# Fitting a nanobody to the helical face of a YtzH-like protein

The surface this nanobody covers is a helical face of a YtzH-like protein from Scopulibacillus, where charged and polar side chains mingle with aromatic and greasy ones.

Target sequence: MAFLVLSHQHQMNLIRDIINSHQSDGTARLAEFEQLYRSANSLITQQQANHQLNQTLQSISSYSEQAMNLNTYDGHLQNNKNNFQGWLDTLQ

Starting nanobody: QVQLVESGGGLVRTGGSLRLSCAASGSISNLVGMKWYRQAPGLQREWIATIGLFSGTNYASSVEGRFTGSRENEETVYLYLNNLEPEDTAVYYCEVRVVDEGKNYWGQGTQVTVSS

Computed backbone of the complex, before any changes:
Amino acid sequence: MAFLVLSHQHQMNLIRDIINSHQSDGTARLAEFEQLYRSANSLITQQQANHQLNQTLQSISSYSEQAMNLNTYDGHLQNNKNNFQGWLDTLQ
Amino acid sequence: QVQLVESGGGLVRTGGSLRLSCAASGSISNLVGMKWYRQAPGLQREWIATIGLFSGTNYASSVEGRFTGSRENEETVYLYLNNLEPEDTAVYYCEVRVVDEGKNYWGQGTQVTVSS
């Protein structure tokens, strides 16, 4: 139970780093989706700053949840290619 | 540890309806999509629905239009079985993945029997 509760900023940075990597590299690993899912869900359950950020975090949770049902990710990244910059802009 | 309990199975006539439920309990942070499977006698277990927390619900073509999934909360989902046919007779199972554990959990199943 004594989980490490990462700061809001640390979790935001982890999400940004992973989304940047997906945008730039066009590849992904299961562990990255698992981290996105954990970090986005944690931020959603902690009181958020505004409605726009919350909606972006929910989109990232959905993106991650969908990926964890897949065996390969290239198509999934391609299908979400147009979303990455908007997410990054909202994350800061 | 996570425990899953399915319920709501039973005997119905062709054309009948049932509601199955799947409830997770225990240490349940970061569950990923609760899934429904079924296994008829002598056949392989068949995926039939995924009820996502964020990504919506998806169905196998064999049940689409007849079965409907819904979510009460993060830990409890339902599967409404409508217009049941004898070929829907099976043990119905739910499965969930717990991300922090990297582990999948299964319930023990609930029997659905559809008579002619």
């Amino acid at each position: 139970m004594a989980f490490l509760v990462l700061s809001h900023q640390h979790q935001m940075n982890l999400i940004r780093d992973i989304i940047n990597s997906h945008q730039s590299d066009g590849t992904a690993r299961l562990a990255e989706f698992e981290q996105l899912y954990r970090s986005a869900n944690s931020l959603i359950t902690q009181q958020q700053a505004n409605h726009q950020l919350n909606q972006t975090l929910q989109s990232i949770s959905s993106y991650s949840e969908q990926a964890m049902n897949l065996n390969t990710y290239d198509g999934h990244l391609q299908n979400n290619k147009n979303n990455f910059q908007g997410w990054l802009d909202t994350l800061q | 540890q996570v425990q899953l309990v399915e319920s709501g199975g039973g005997l119905v006539r062709t054309g009948g309806s049932l509601r199955l439920s799947c409830a997770a309990s225990g240490s349940i942070s970061n569950l990923v999509g609760m899934k429904w499977y079924r296994q008829a006698p002598g056949l392989q277990r068949e995926w039939i629905a995924t009820i996502g927390l964020f990504s919506g619900t998806n169905y196998a073509s064999s049940v689409e239009g007849r079965f409907t999934g819904s979510r009460e909360n993060e830990e409890t989902v339902y599967l409404y079985l409508n217009n049941l046919e004898p070929e829907d007779t099976a043990v119905y199972y739910c499965e969930v993945r717990v991300v922090d554990e990297g582990k999948n959990y299964w319930g023990q199943g609930t029997q659905v029997t559809v008579s002619s």

Numbering runs sequentially along each chain and follows no antibody scheme. The binder's loops, CDR1 to CDR3, lie across two stretches of the target, E34 to N41 and S61 to N69. Every structure and every shift in binding here is computed, with no measurement behind it. Each mutant is made from, and compared with, the reference: the best design up to that point.

## 1. G33Q

Does G33Q do anything to binding at all? Yes, it is predicted to weaken it greatly. The binder's G33, in CDR1, hydrogen-bonds through its backbone to the target's E65. With glutamine, the model cannot place the binder reliably. Such a close backbone approach probably leaves little room for a side chain.

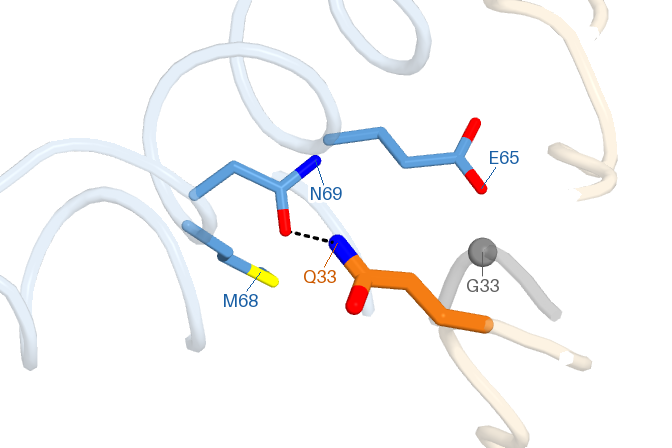
G33Q beside the target's E65, M68 and N69, with the old residue gray, the new one orange and target residues blue. Each close-up shows one of several predicted models, with close polar atoms joined by dashes; a bond that most other predictions lack is treated as absent in the text.

## 2. R97N

Could R97N cost the binder some of its grip? Yes, the predicted grip loosens sharply. The binder's R97, in CDR3, forms a salt bridge with the target's E34, and the mutant has no dependable docking position. Asparagine, short and neutral, presumably cannot replace that charge pairing.

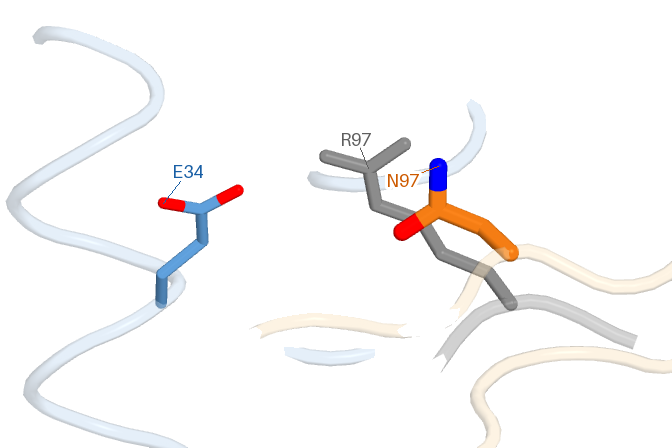
R97N with the target's E34.

## 3. V32D

What does V32D do to affinity? It leaves the predicted affinity about unchanged, and the reference stands. The binder's V32, in CDR1, rests against the target's Y37 and M68. With aspartate the binder docks differently, and D32 touches and hydrogen-bonds to the target's S59. The tie therefore does not show that a charge suits valine's greasy surroundings.

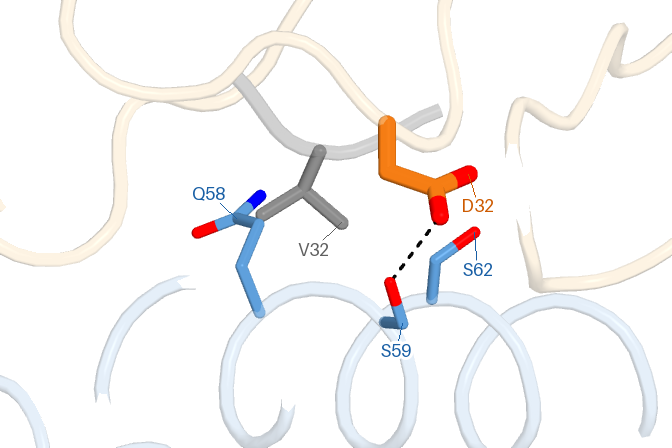
V32D with the target's Q58, S59 and S62, the old binder laid onto the new pose.

## 4. S55K

Will the target be bound less tightly after S55K? Yes, much less tightly, by prediction. The binder's S55, in CDR2, hydrogen-bonds to the target's E65 through both backbone and side chain, and lies against its Q66. Lysine leaves the docking uncertain. Although its charge complements glutamate, it likely cannot mimic serine's short-range hydroxyl bond.

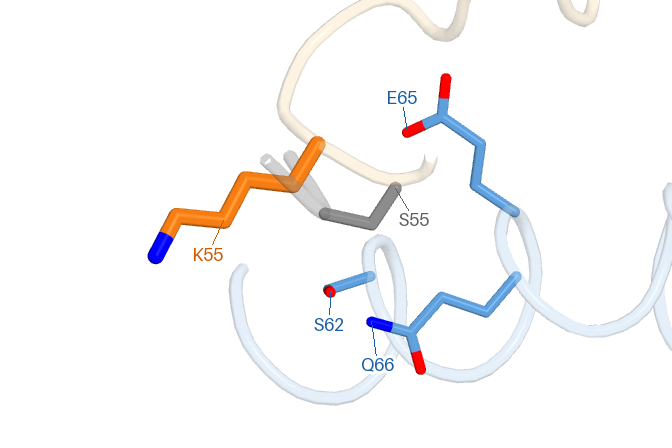
S55K with the target's S62, E65 and Q66.

## 5. V32A

If V32A went into the binder, would the complex be more or less stable? Far more stable in the model, so this mutant becomes the reference. Where valine touches the target's Y37 and M68, alanine keeps only Y37. The binder's R97 now reaches M68, while its N30 and V99 lose touch with the target's R38. A smaller side chain may let the loops settle more comfortably against the helices.

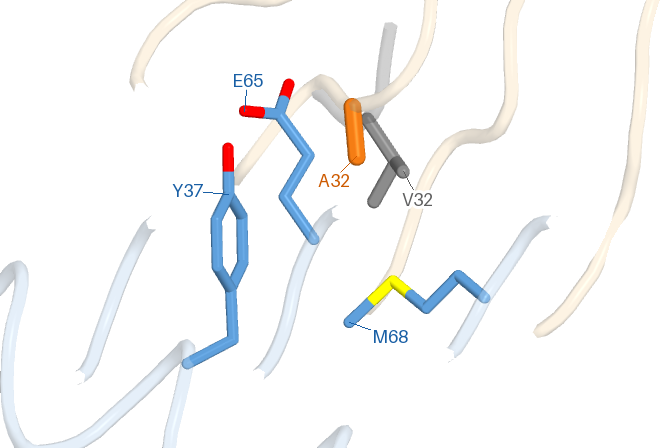
V32A with the target's Y37, E65 and M68.

## 6. S55V

Does the S55V mutant represent an improvement in binding? No, a large predicted regression. In this reference, the binder's S55 nestles against the target's S62, E65 and Q66 and keeps its bonds to E65. With valine, no convincing complex emerges. Valine is compact but branched and has no hydroxyl, suggesting that modest size is not enough here.

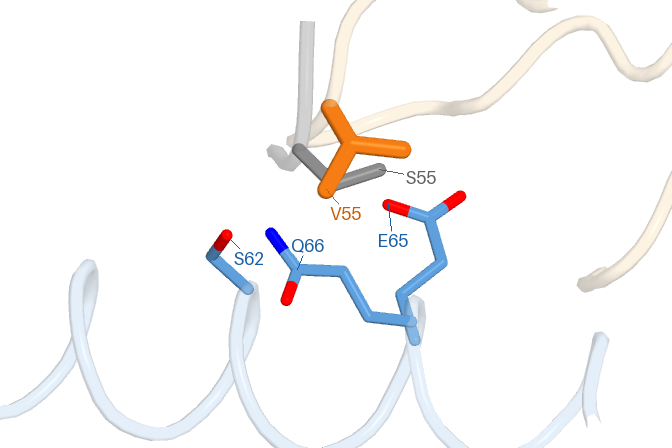
S55V with the target's S62, E65 and Q66.

## 7. F54S

Does F54S change binding? Yes, it is predicted to weaken it. The binder's F54, in CDR2, spans the target's Y37, N41, I44, S61 and S62. Serine keeps the backbone bond to E65, touches S61 and S62, and adds a hydrogen bond to S61, but gives up the rest. The binder's N30 also loses its bond to the target's N41. A new polar bond apparently cannot repay the surface the ring buries.

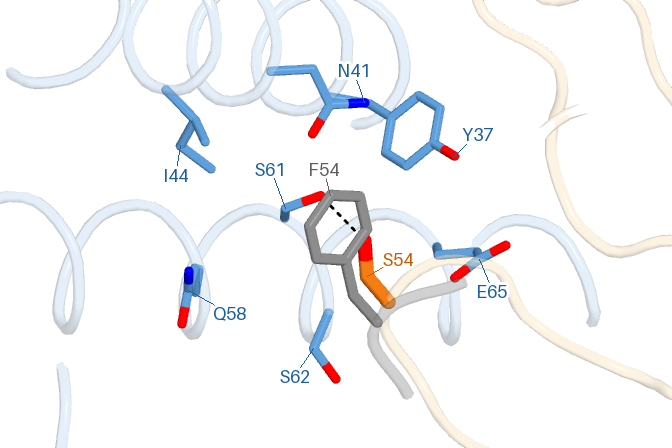
F54S with the target's Y37, N41, I44, S61 and S62.

## 8. F54M

Could F54M loosen the binder's hold? Yes, the computed hold is weaker. Methionine retains the backbone bond to the target's E65 and lies along Q58, S61 and S62, but misses Y37, N41 and I44. Being hydrophobic seems insufficient: a broad ring bridges the two stretches of the target as this flexible chain does not.

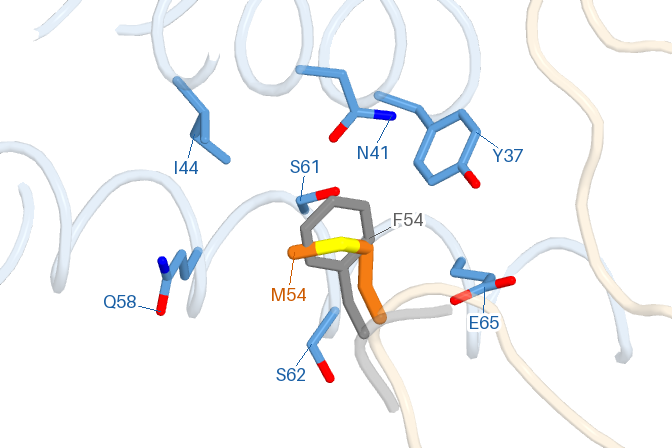
F54M with the target's Y37, N41, I44, Q58, S61 and S62.

## 9. K35N

What does K35N do to affinity? It raises the predicted affinity, and the mutant becomes the reference, carrying V32A and K35N. The binder's K35, in CDR1, leans on the target's N69 and hydrogen-bonds to it. Asparagine keeps just the bond, and the binder's S55 loses contact with the target's S62. These contacts do not explain the gain, though a shorter, neutral partner may be cheaper to hold in place.

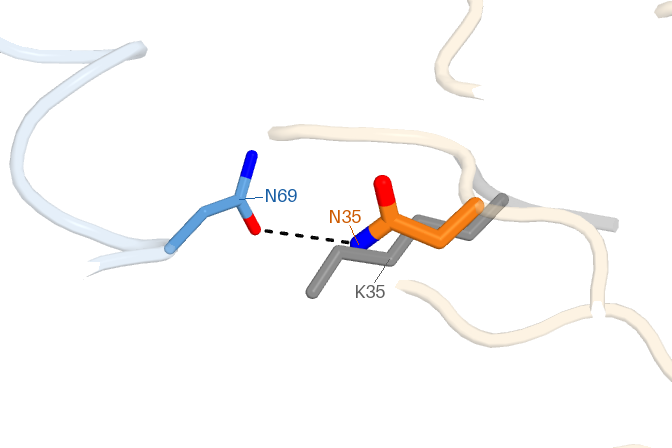
K35N with the target's N69.

## 10. G52R, S55I and D100N

Will the target be bound less tightly after G52R, S55I and D100N? Yes, far less tightly in the prediction. In the reference, the binder's G52 (CDR2) grazes the target's E65, S55 bonds to it, and D100 (CDR3) lies against the target's R38. The mutant cannot be placed with confidence. Losing serine's hydroxyl is a plausible cause, but crowding at 52 or the lost charge at 100 could contribute.

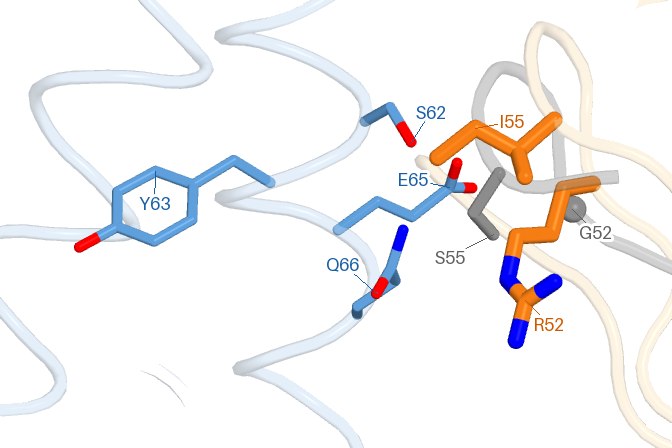
S55I and G52R with the target's S62, Y63, E65 and Q66, the mutant laid onto the earlier pose.

## 11. R97Q

With R97Q, would the complex be more or less stable? Much less stable, as modelled. The binder's R97 pairs with the target's E34 and rests on M68, whereas glutamine yields no trustworthy arrangement. It is longer than asparagine but equally uncharged, which points toward a need for arginine's charge, reach or both.

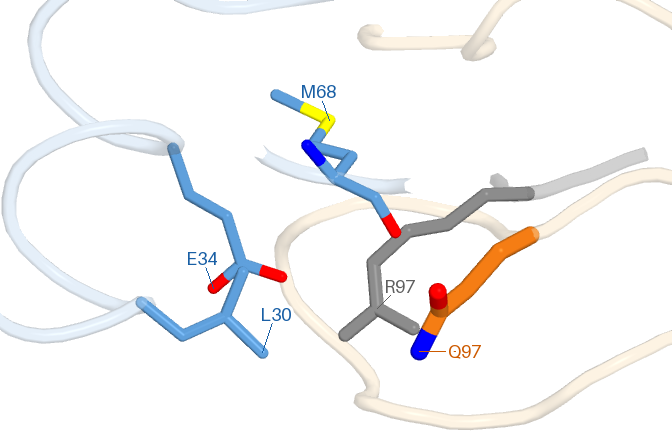
R97Q with the target's L30, E34 and M68, the mutant laid onto the earlier pose.

## 12. G33A

Is the G33A mutant an improvement? No, predicted binding falls steeply. Alanine keeps glycine's backbone bond to the target's E65 and adds contact with that residue, while the binder's V99 regains the target's R38. The contacts alone do not account for the loss. Taken with G33Q, it suggests that even a methyl group crowds the site or strains the loop.

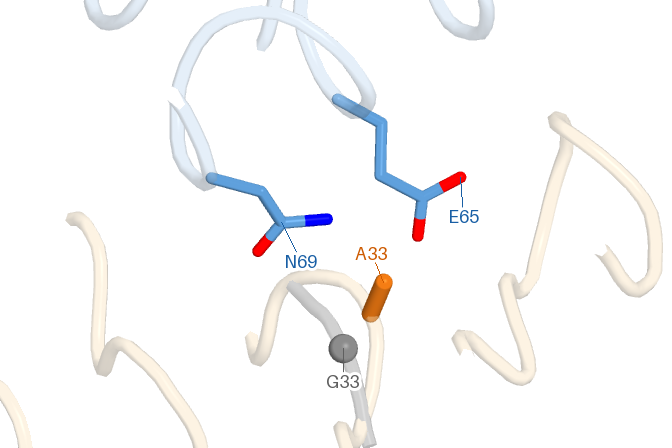
G33A with the target's E65 and N69.

## 13. F54S

Does F54S affect binding now that K35N is present? Yes, the prediction is again weaker binding. Serine bonds to the target's S61 and keeps the backbone link to E65, but abandons Y37, N41 and I44. The binder's S55 recovers the target's S62, while its N30 loses both Y37 and the bond to N41. The ring may also help seat CDR1.

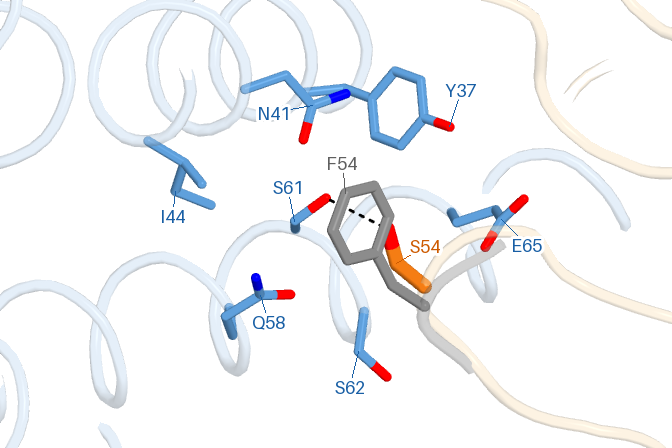
F54S with the target's Y37, N41, I44, S61, S62 and E65.

## 14. G52P, R97K and G102K

Could G52P, R97K and G102K cost the binder some grip? Yes, a great deal of its predicted grip. The binder's G52 and G102 (CDR3) only brush the target's E65 and E34 respectively, while R97 makes the salt bridge. The mutant's position is unresolved. Lysine keeps the charge but lacks arginine's forked tip, and replacing either glycine could distort a loop, so no single mutation can be blamed.

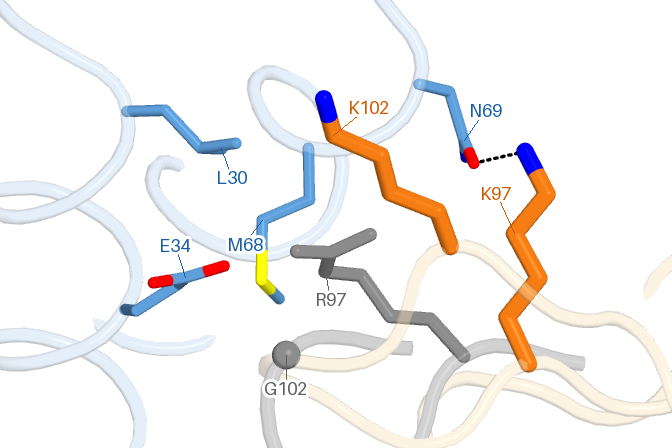
R97K and G102K with the target's L30, E34, M68 and N69.

## 15. L53Y, S55L and G102A

What do L53Y, S55L and G102A do to affinity? They lower the predicted affinity greatly. The binder's L53, in CDR2, holds the target's E65 through its backbone, S55 bonds to the same glutamate, and G102 skims the target's E34. No reliable complex is found for the mutant. Leucine's missing hydroxyl fits the earlier results at 55, though its effect is not isolated.

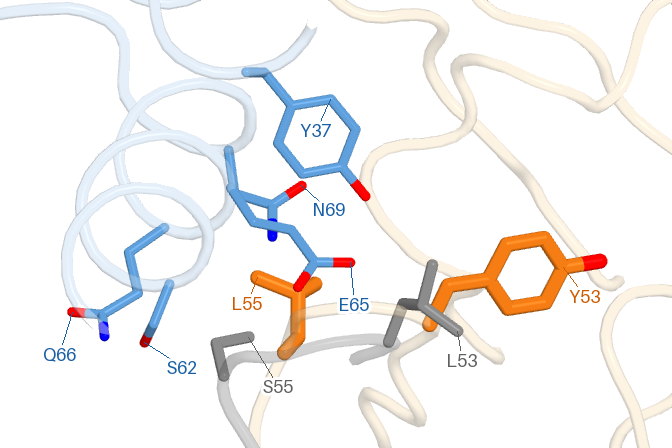
S55L and L53Y with the target's Y37, S62, E65, Q66 and N69, the mutant laid onto the earlier pose.

## 16. L53Y, S55A and R97P

Will the target be bound less tightly after L53Y, S55A and R97P? Yes, the model expects far looser binding and settles on no clear docking. Alanine removes the binder's hydroxyl bond to the target's E65, and proline cannot form a salt bridge with its E34. Either loss might suffice, so little can be learned about tyrosine at 53.

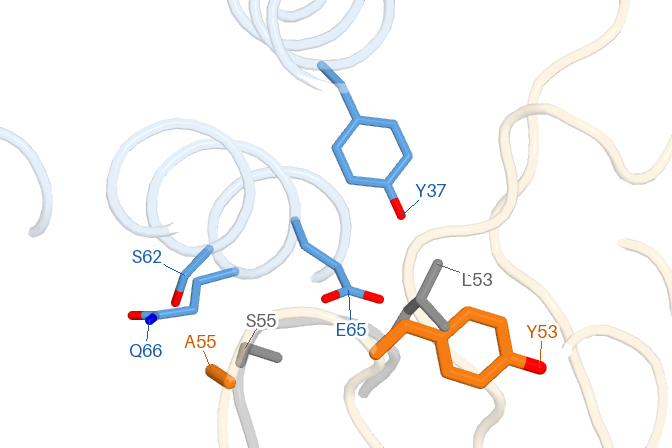
S55A and L53Y with the target's Y37, S62, E65 and Q66, the mutant laid onto the earlier pose.

## 17. L53Q, F54W and N58K

If L53Q, F54W and N58K went in, would the complex be more or less stable? More stable, by prediction, and all three join the reference. The binder's Q53 keeps leucine's backbone bond to the target's E65 and now also lies against that residue. W54 keeps its own backbone bond and covers the target's Y37, I44, S61 and S62 as phenylalanine does, while reaching Q58 and hydrogen-bonding to N41.

The binder's N58, in CDR2, has no lasting contact, and lysine there just grazes the target's Q66. The binder's S55 also regains S62. Tryptophan's wider ring and hydrogen-bond donor offer an appealing explanation, but the credit belongs to the set.

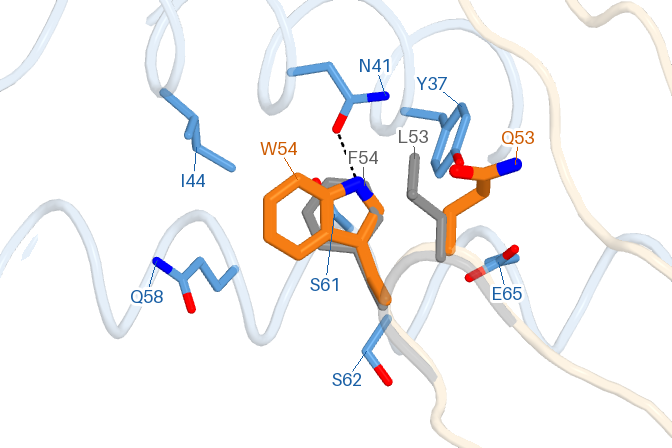
F54W and L53Q with the target's Y37, N41, I44, Q58, S61, S62 and E65.

## 18. V99K

Does the V99K mutant improve binding? No, it is a major predicted setback. The binder's V99, in CDR3, tucks against the target's E34, Y37 and M68, and with lysine the docking becomes doubtful. Despite the nearby glutamate, a long charged chain probably fits poorly between tyrosine and methionine.

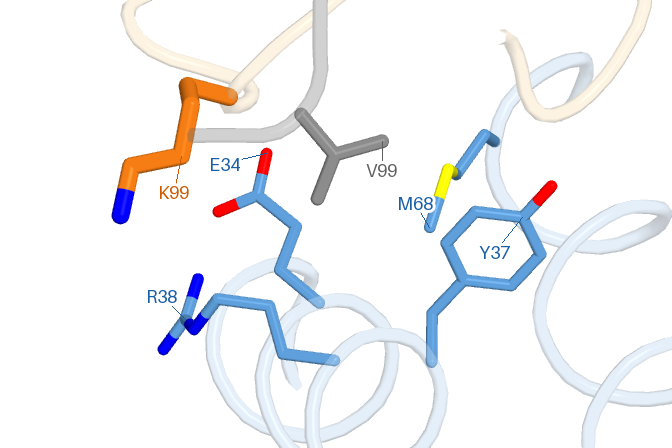
V99K with the target's E34, Y37, R38 and M68, the mutant laid onto the earlier pose.

## 19. N30G

Does N30G do anything to binding? Yes, it is computed to weaken it severely. The binder's N30, in CDR1, rests on the target's Y37 and hydrogen-bonds to its N41. The glycine mutant finds no secure placement, plausibly because it loses those side-chain contacts and makes the loop floppier.

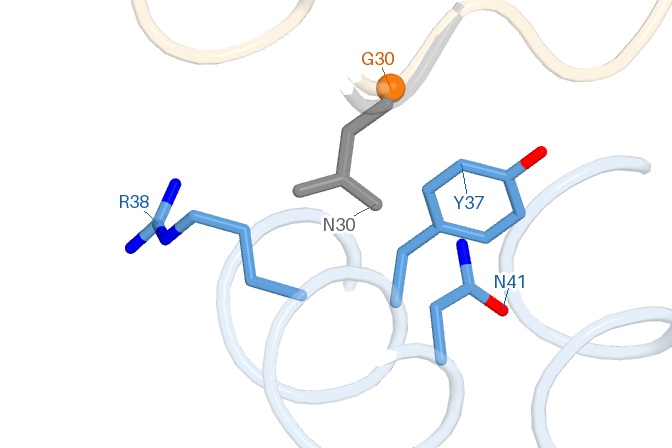
N30G with the target's Y37, R38 and N41, the mutant laid onto the earlier pose.

## What this target wants from a binder

The best design overall is mutant 17, carrying V32A, K35N, L53Q, F54W and N58K. It is predicted to bind far better than the starting nanobody, with a confidently modelled interface.

Final sequence: QVQLVESGGGLVRTGGSLRLSCAASGSISNLAGMNWYRQAPGLQREWIATIGQWSGTKYASSVEGRFTGSRENEETVYLYLNNLEPEDTAVYYCEVRVVDEGKNYWGQGTQVTVSS

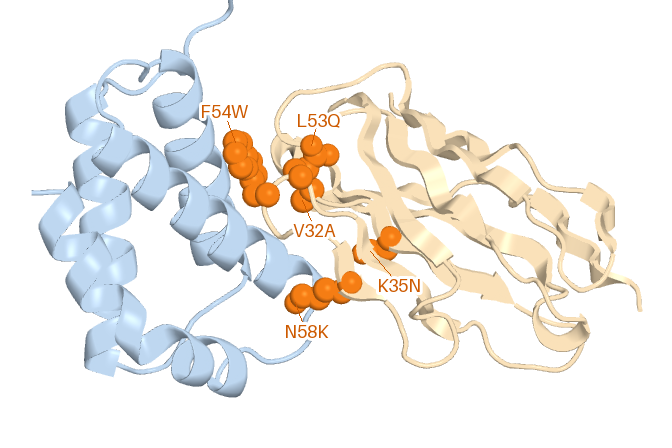
The whole final complex, with the target pale blue, the binder pale orange and side chains that differ from the start as orange spheres.

The predictions favor a close fit around the target's E65, which bonds to the binder's backbone at 33, 53, 54 and 55. Keep glycine at 33 and serine, with its hydroxyl, at 55.

Around the target's Y37, they favor asparagine at binder position 30, bonded to the target's N41, a small alanine at 32 and a compact hydrophobic valine at 99, with the backbone of L31 bonding to the tyrosine. Position 54 suits a broad aromatic ring reaching from the target's Y37 and I44 to its S61 and S62. Arginine at 97 pairs with the target's E34, and asparagine at 35 is preferred to lysine opposite its N69. Tryptophan at 54, glutamine at 53 and lysine at 58 are supported only together.

The predictions argue against adding a side chain at 33, removing the one at 30, giving up the ring at 54, neutralizing 97, or putting lysine at 55 or 99 merely because a target glutamate is near.